# Side-chain replacements in a minibinder against a bacterial DUF2218 protein

The starting design is a 94-residue minibinder that lays its first and fourth helices against a helical face of the target, a bacterial DUF2218 domain-containing protein.

Target sequence: MTTVRADVRTDTPARWAKQLASHLGRKLTQEETPSGPQVVMDGEHGSARCLMDTTRPDVLRLEVEGSSPEVAERLTHVVGSHLERFGQKAGLVVEWHTP

Starting design: SISIKPINPDIFEMIRDLIAFLGKELPKFKKEIKKLKGYYIELEKASPGEQLNILKKILDIAKELIEKVPDKDGRQDAKNYYDYIDQYYVKQNQ

A model of the two together, with the target as the first chain:
């Protein structure tokens, strides 16, 4: 079990999370949690999920858990690159670290 | 020499999402949405040399429609889709 986290500074965490989850949910499974939306990538090589935690008003917390480091890295790349492209004009920066 | 490459598949998905979003937010603009869908089909069939011109047409129409979205939050969401695609377009013309 591999966990990776990014804290993305933003004044509108819920709006970014909604848009990101809506787009990714076309190919991934989208779920709702008490802390925010979640996307799940499930396949023969393992599974990973990304919680988009919007409980804090000035941070979008991205938390990836994967069955292996390889699957977790794959989802972090997908999530991080999409969010940075959506939020380029807003200056969103996604930096992943192990909590 | 400059190499002409096909549009990234991620951009096709983003255009489809933008068109679907605008169609949902602008139910009264069915003709304009149908025109966007038509350009999307043309984009899928076009040679790499033609794709940037078609993409520009999509962006021009979408930009006008975004300003017609009545809800401020919905308008911003549409702008985020637009900006994602537009930054790709600008990069391809450099």
């Amino acid at each position: 079990m591999t966990t990776v986290r990014a804290d993305v500074r933003t004044d509108t965490p819920a709006r970014w999370a909604k848009q990101l989850a809506s787009h990714l949910g076309r190919k991934l499974t989208q779920e709702e949690t008490p802390s925010g939306p979640q996307v799940v990538m499930d396949g023969e090589h393992g599974s990973a999920r990304c919680l988009m935690d919007t409980t804090r008003p000035d941070v979008l917390r991205l938390e990836v858990e994967g069955s292996s480091p390889e699957v977790a890295e794959r989802l972090t790349h997908v999530v991080g690159s999409h969010l940075e492209r959506f939020g380029q004009k807003a200056g969103l920066v996604v930096e992943w670290h192990t909590p | 020499s400059i190499s002409i490459k096909p549009i990234n598949p991620d951009i096709f998905e983003m255009i489809r999402d933008l068109i679907a979003f605008l169609g949902k937010e602008l139910p009264k603009f069915k003709k304009e949405i149908k025109k966007l869908k038509g350009y999307y089909i043309e984009l899928e069939k076009a040679s790499p040399g033609e794709q940037l011109n078609i993409l520009k047409k999509i962006l021009d129409i979408a930009k006008e429609l975004i300003e017609k979205v009545p809800d401020k939050d919905g308008r911003q969401d549409a702008k985020n889709y637009y900006d994602y695609i537009d930054q790709y377009y600008v990069k391809q013309n450099q």

On binder helix 1, Asp10, Glu13 and Asp17 form salt bridges with the target's Arg85, Lys27 and Arg26, respectively, while Met14 rests against target His23 and Phe86. On helix 4, Asp73 and Asp77 pair with target Arg15, and Asp83 with target Lys89. The same helix presents Asn80 to target Trp16 and Gln19, and Tyr81 and Tyr84 to the area around target Phe86.

Every structure and binding effect here is computed, not measured. Each mutant is made from the running best and compared with it.

## E13T, N80K and Y84L

What happens when binder Glu13 becomes threonine, Asn80 lysine and Tyr84 leucine?

Prediction: This mutant ranks far worse than the starting design. It has no reliable pose, so its contacts are unknown. Threonine lacks the charge that pairs with target Lys27, lysine replaces an amide bonded to target Gln19, and leucine cannot copy the tyrosine's hydrogen bond to target Arg85. Any of these could contribute.

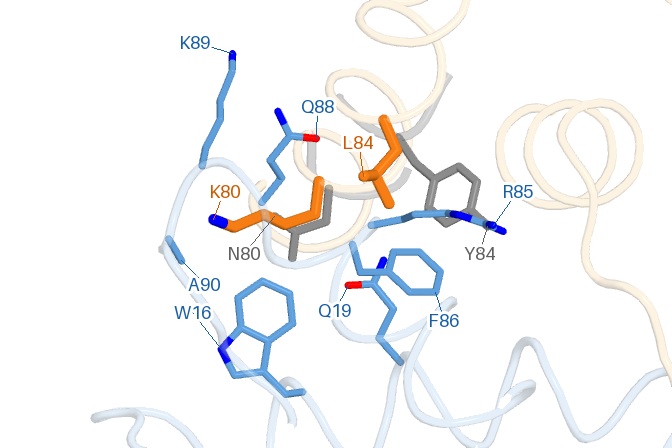
N80K and Y84L overlaid on the earlier pose near target Trp16, Gln19, Arg85 and Phe86, with old side chains gray, new ones orange and target residues blue. These views use one predicted model apiece and draw its polar contacts as dashes; only those that persist from model to model count as bonds in the text.

## D17P, D73P and Y84N

How does the binder fare with prolines for Asp17 and Asp73, and asparagine for Tyr84?

Prediction: Computed binding goes down sharply, and the binder cannot be placed with confidence. The replacements remove the acids facing target Arg26 and Arg15, along with the ring lying against target His82, Arg85 and Phe86. Proline may also disturb the helices, since it has no backbone amide hydrogen to donate.

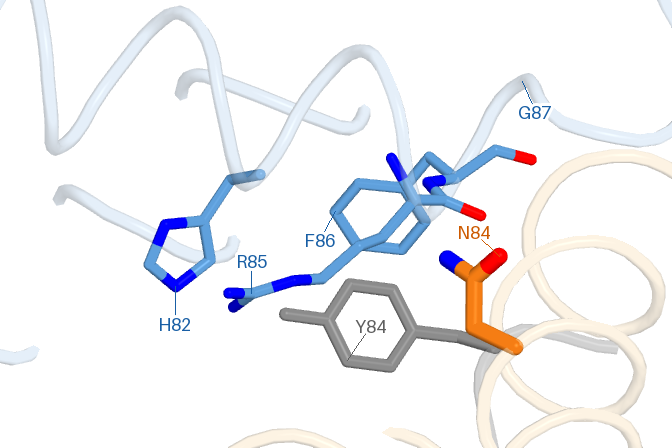
Y84N overlaid on the earlier pose beside target His82, Arg85 and Phe86.

## N80L

What does leucine do in place of binder Asn80?

Prediction: N80L alone is a large predicted loss. The asparagine touches target Trp16 and hydrogen-bonds to target Gln19, whereas the mutant finds no dependable pose. Leucine is similar in size but nonpolar, which suggests that the amide's hydrogen bonding matters here.

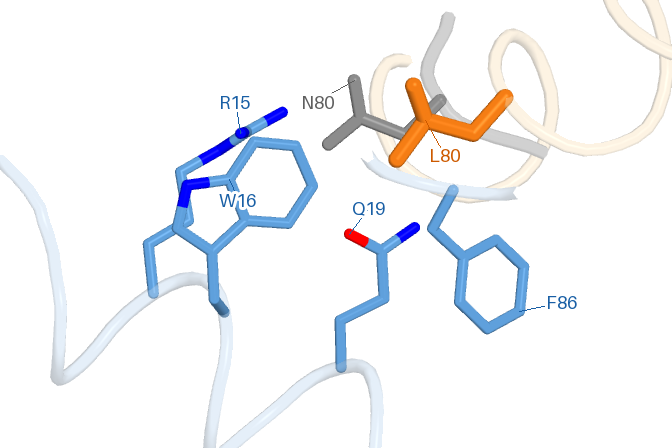
N80L with target Arg15, Trp16, Gln19 and Phe86.

## E13A, D73N and Q76N

What follows from alanine at binder position 13 and asparagines at 73 and 76?

Prediction: The mutant is inferior by the score. Ala13 gives up the salt bridge to target Lys27 and only grazes target His23 and Arg26. Asn73 keeps a backbone hydrogen bond with target Arg15 but loses the charge pairing, and Asn76 makes no lasting contact. The lost salt bridges plausibly outweigh new contacts elsewhere, such as binder Asp10 bonding to target His23.

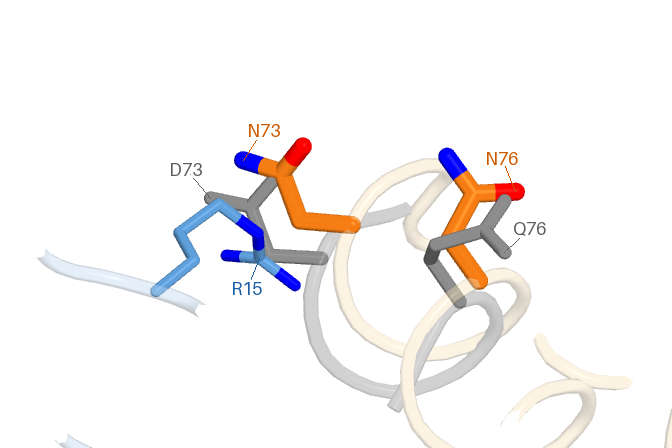
D73N and Q76N near target Arg15.

## R16Q, N80D and Q87F

What if binder Arg16 becomes glutamine, Asn80 aspartate and Gln87 phenylalanine?

Prediction: The combination is predicted to be strongly deleterious, and no trustworthy pose emerges. Removing Arg16 should ease repulsion from target Arg26, but Asp80 lacks the amide donor available to target Gln19, and Phe87 adds bulk at a position facing target Gln88. The N80L result makes position 80 a suspect, though this mutant does not isolate it.

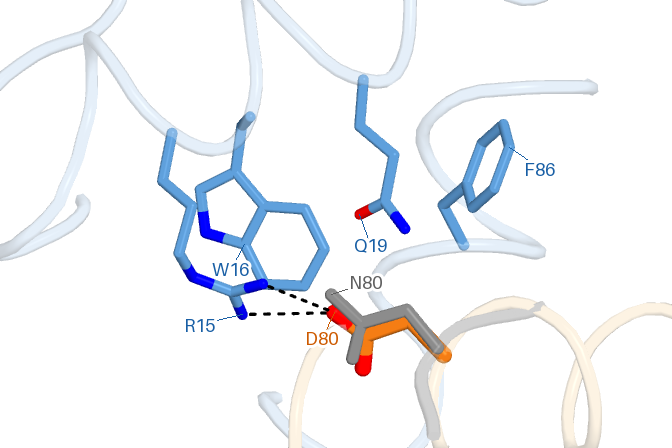
N80D among target Arg15, Trp16, Gln19 and Phe86.

## E13K, R16A and D77N

How do lysine at binder position 13, alanine at 16 and asparagine at 77 act together?

Prediction: They rank far worse, leaving the binding geometry uncertain. Lys13 puts a positive charge where glutamate pairs with target Lys27, and Asn77 neutralizes a partner of target Arg15. A poorer charge match is a reasonable inference, even with binder Arg16 gone.

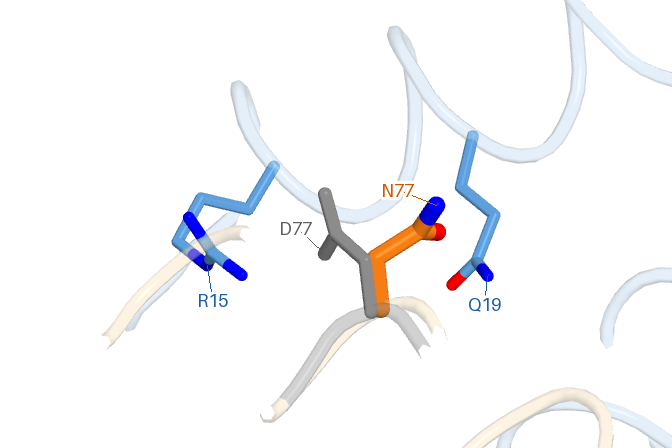
D77N overlaid on the earlier pose by target Arg15 and Gln19.

## Q87W

What comes of tryptophan in place of Gln87 on binder helix 4?

Prediction: Q87W is predicted to be neutral. Glutamine lies against target Gln88, which the larger ring only brushes. Elsewhere, binder Glu13 and Met14 pick up contacts with target Arg85, to no net advantage. The starting design remains the running best.

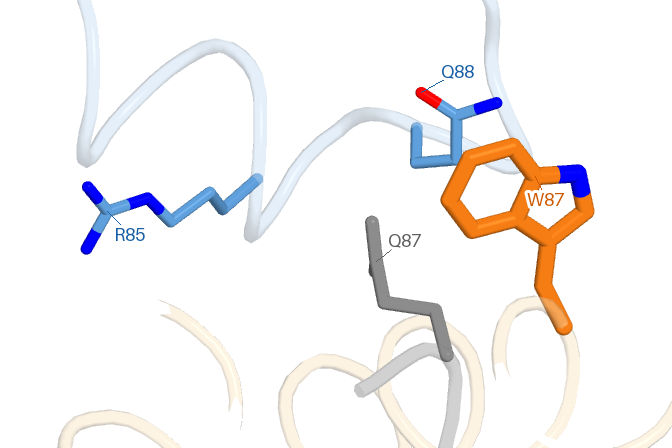
Q87W next to target Arg85 and Gln88.

## S3A

What is the effect of changing Ser3, in a binder loop, to alanine?

Prediction: Computed binding goes up, and S3A is carried forward. Neither residue has a steady contact with the target, yet the interface rearranges. Target Arg85 trades binder Asp10 for Glu13 as its salt-bridge partner and meets binder Met14, while binder Tyr81 hydrogen-bonds to target His23. The effect appears indirect, with no local contact to explain it.

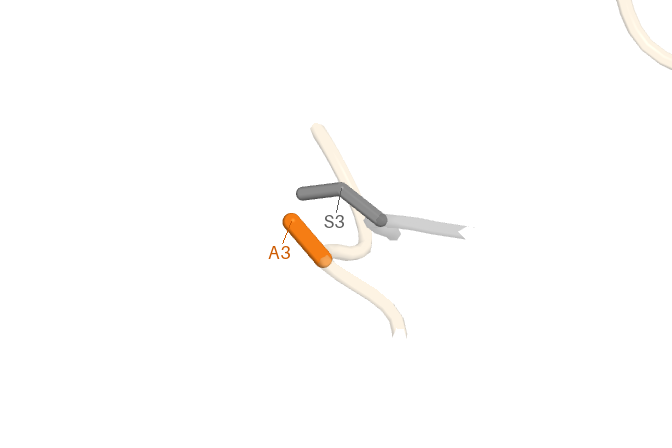
S3A with the old binder overlaid on the new pose and no target residue close enough to draw.

## E13Q

How does glutamine compare with glutamate at binder position 13?

Prediction: E13Q is far inferior by the score. Glu13 pairs with target Arg85 in the running best, while Gln13 lies against target His23 and Arg26. Binder Met14 also loses touch with target Arg85. Since glutamine nearly matches glutamate in shape, the missing charge is the likely cause.

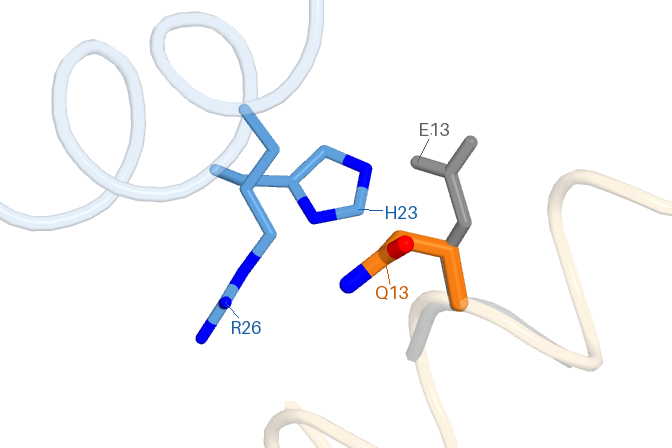
E13Q near target His23 and Arg26, with the old binder overlaid on the new pose.

## N8T, P9D and E13D

What happens with threonine for the binder's loop residue Asn8, and aspartates for Pro9 and Glu13 on helix 1?

Prediction: This mutant ranks better and becomes the running best. The pose shifts, and position 13 leaves target Arg85 to lean on target Arg26 and pair with target Lys27. Asp9 skims that lysine, Thr8 has no steady target contact, and binder Asp10 gains hydrogen bonds to target His23 and His82. The acids may fit this basic patch better, but the comparison cannot credit any single replacement.

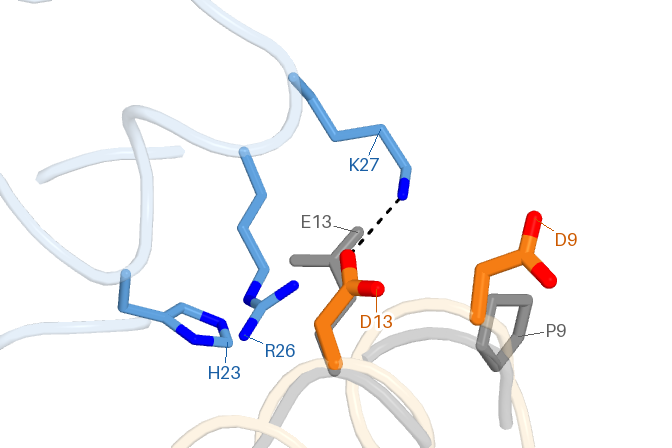
E13D and P9D by target His23, Arg26 and Lys27, with the old binder overlaid on the new pose.

## K34E

What does a charge reversal, Lys34 to glutamate, do on binder helix 2?

Prediction: Computed binding is essentially unchanged, and K34E is not kept. Neither side chain engages the target, so extra negative charge seems to offer little at this position.

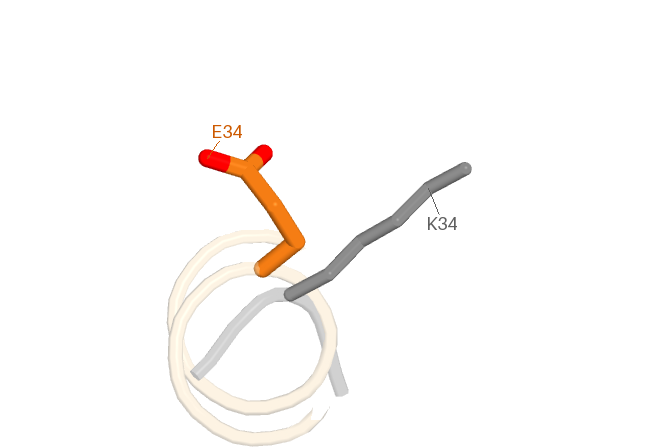
K34E, with no target residue within drawing range.

## Y40F

What if Tyr40 on binder helix 2 becomes phenylalanine?

Prediction: Y40F is predicted to be beneficial and joins the running best. The ring makes no persistent target contact with or without its hydroxyl, so contacts do not explain the gain. Better packing within the binder is one possibility.

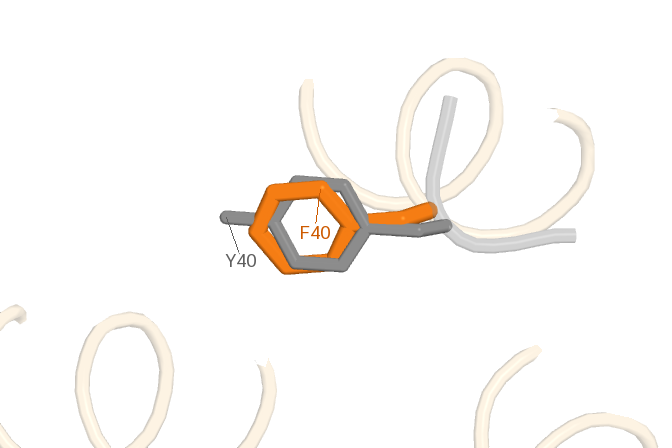
Y40F, with no target residue near enough to show.

## D13P

How does proline fare in place of binder Asp13?

Prediction: D13P brings a large predicted loss. The salt bridge to target Lys27 and the contact with target Arg26 give way to a faint touch on target His23, and binder Asp10 loses its hydrogen bond to that histidine. Lost charge and strain in helix 1 may both contribute.

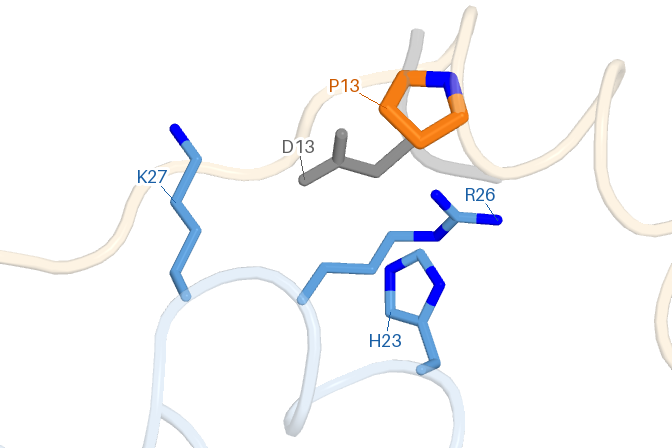
D13P beside target His23, Arg26 and Lys27.

## D83S

What results from exchanging Asp83 on binder helix 4 for serine?

Prediction: D83S ranks about the same and is not carried forward. Aspartate forms a salt bridge with target Lys89, which serine scarcely reaches. That pairing appears to add little, perhaps because water competes well for the charges.

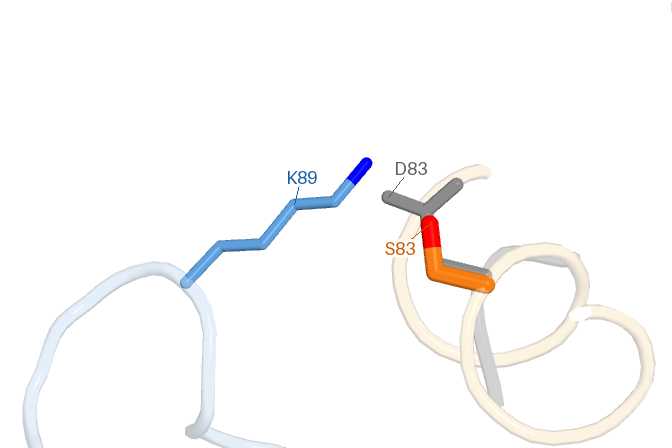
D83S facing target Lys89.

## Y88L

What does leucine do in place of Tyr88 on binder helix 4?

Prediction: With Y88L, computed binding goes down. Leucine still rests against target Arg85 but loses the tyrosine's hydrogen bond to target Gln88. The hydroxyl, the flat ring or both probably help here.

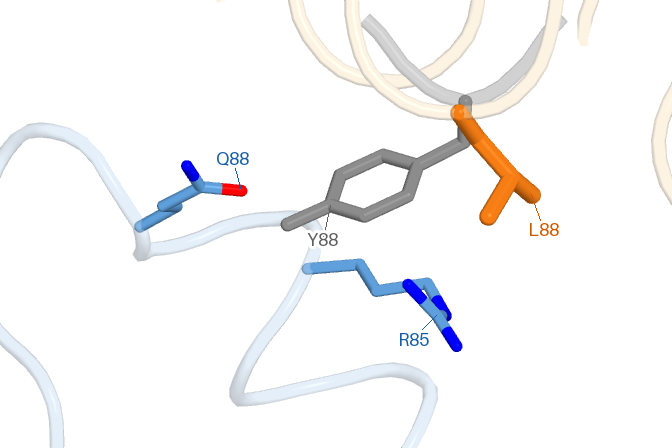
Binder Y88L with target Arg85 and Gln88.

## Y81P

What happens when binder Tyr81 becomes proline?

Prediction: Y81P is predicted to be highly deleterious. The tyrosine covers target Gln19 and Phe86, and the mutant has no convincing pose. Proline removes that surface and may also kink helix 4, and these effects cannot be separated.

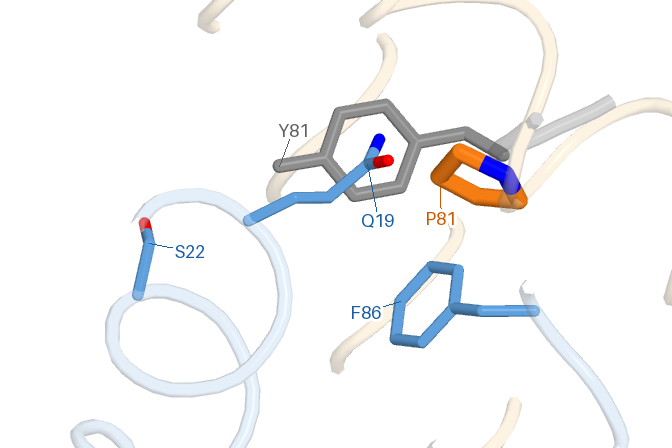
Y81P overlaid on the earlier pose near target Gln19, Ser22 and Phe86.

## D9K, R16I and Y88F

How does the binder respond to lysine for Asp9, isoleucine for Arg16 and phenylalanine for Tyr88?

Prediction: The mutant ranks worse. In the running best, Asp9 now forms a salt bridge with target Lys27. Lys9 sets a like charge there, and binder Asp13 loses its own bridge to that residue. Ile16 touches target Arg26 without the former repulsion, while Phe88 contacts target Arg85 and Gln88 but drops the hydrogen bond. The lost polar contacts are plausible causes, though none is isolated.

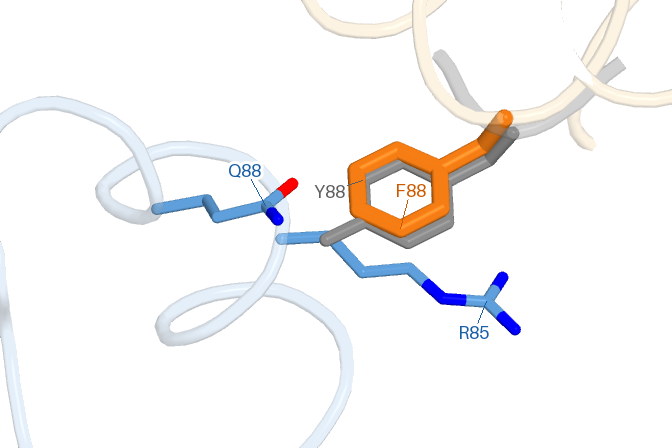
Binder Y88F against target Arg85 and Gln88.

## D13E

What comes of returning binder Asp13 to glutamate?

Prediction: D13E is a large predicted loss. Glutamate keeps both the contact with target Arg26 and the salt bridge to target Lys27, and also leans on that lysine, so the contacts do not explain the drop. The shorter acid may suit the shifted pose better. This single replacement does show that aspartate is favored in the present background.

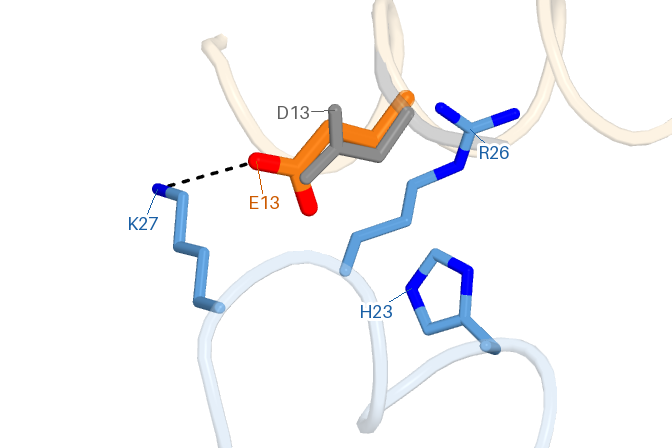
D13E with target His23, Arg26 and Lys27.

## D10S, D73S and N80G

What if binder Asp10 and Asp73 become serines, and Asn80 glycine?

Prediction: Computed binding goes down steeply, with no pose that can be trusted. The replacements remove the acid bonded to target His23 and His82, shorten the side chain beside target Arg15, and delete the amide facing target Trp16 and Gln19. Glycine may also loosen helix 4. The result agrees with the other Asn80 mutants, although any of the replacements could contribute.

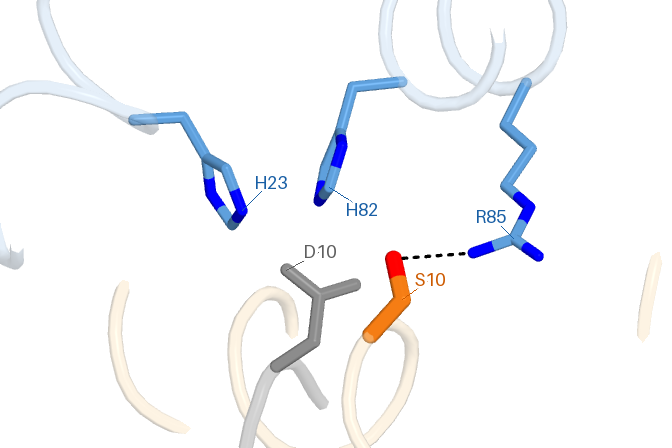
D10S near target His23, His82 and Arg85.

## The design with S3A, N8T, P9D, E13D and Y40F

The overall best design carries these five replacements. It ranks far better than the start, and its interface is predicted with confidence.

Final design: SIAIKPITDDIFDMIRDLIAFLGKELPKFKKEIKKLKGYFIELEKASPGEQLNILKKILDIAKELIEKVPDKDGRQDAKNYYDYIDQYYVKQNQ

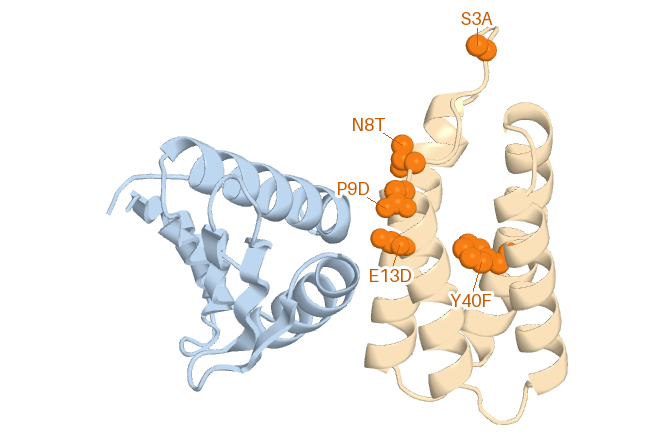
The whole final complex, with the target pale blue, the binder pale orange and side chains that differ from the start as orange spheres.

## What this target wants from a binder

On binder helix 1, the predictions favor well-placed acids: Asp9 and Asp13 toward target Lys27, Asp17 toward target Arg26 and His23, and Asp10 toward target His23 and His82. The evidence is clearest at position 13, where both charge and length appear to count. Binder Met14 adds nonpolar contact with target His23 and Phe86, though no mutant tests it.

On helix 4, they favor a small amide, Asn80, against target Trp16 and Gln19. Around it, binder Tyr81, Tyr84 and Tyr88 supply rings and hydrogen bonds across target Arg85, Phe86 and Gln88, while binder Asp73 and Asp77 meet target Arg15. Support for binder positions 9, 10, 17, 73, 77 and 84 rests on contacts and combined replacements only. Binder positions 34, 83 and 87 tolerate the single replacements tried, and Ala3 and Phe40 bring predicted gains without steady target contact.

The predictions disfavor replacing Asn80, putting proline at helical contact positions, and exchanging Tyr88 for leucine. They also argue against a neutral residue at binder position 13 or, in the final pose, a longer acid there. Less directly, they count against lysine facing the target's Lys27.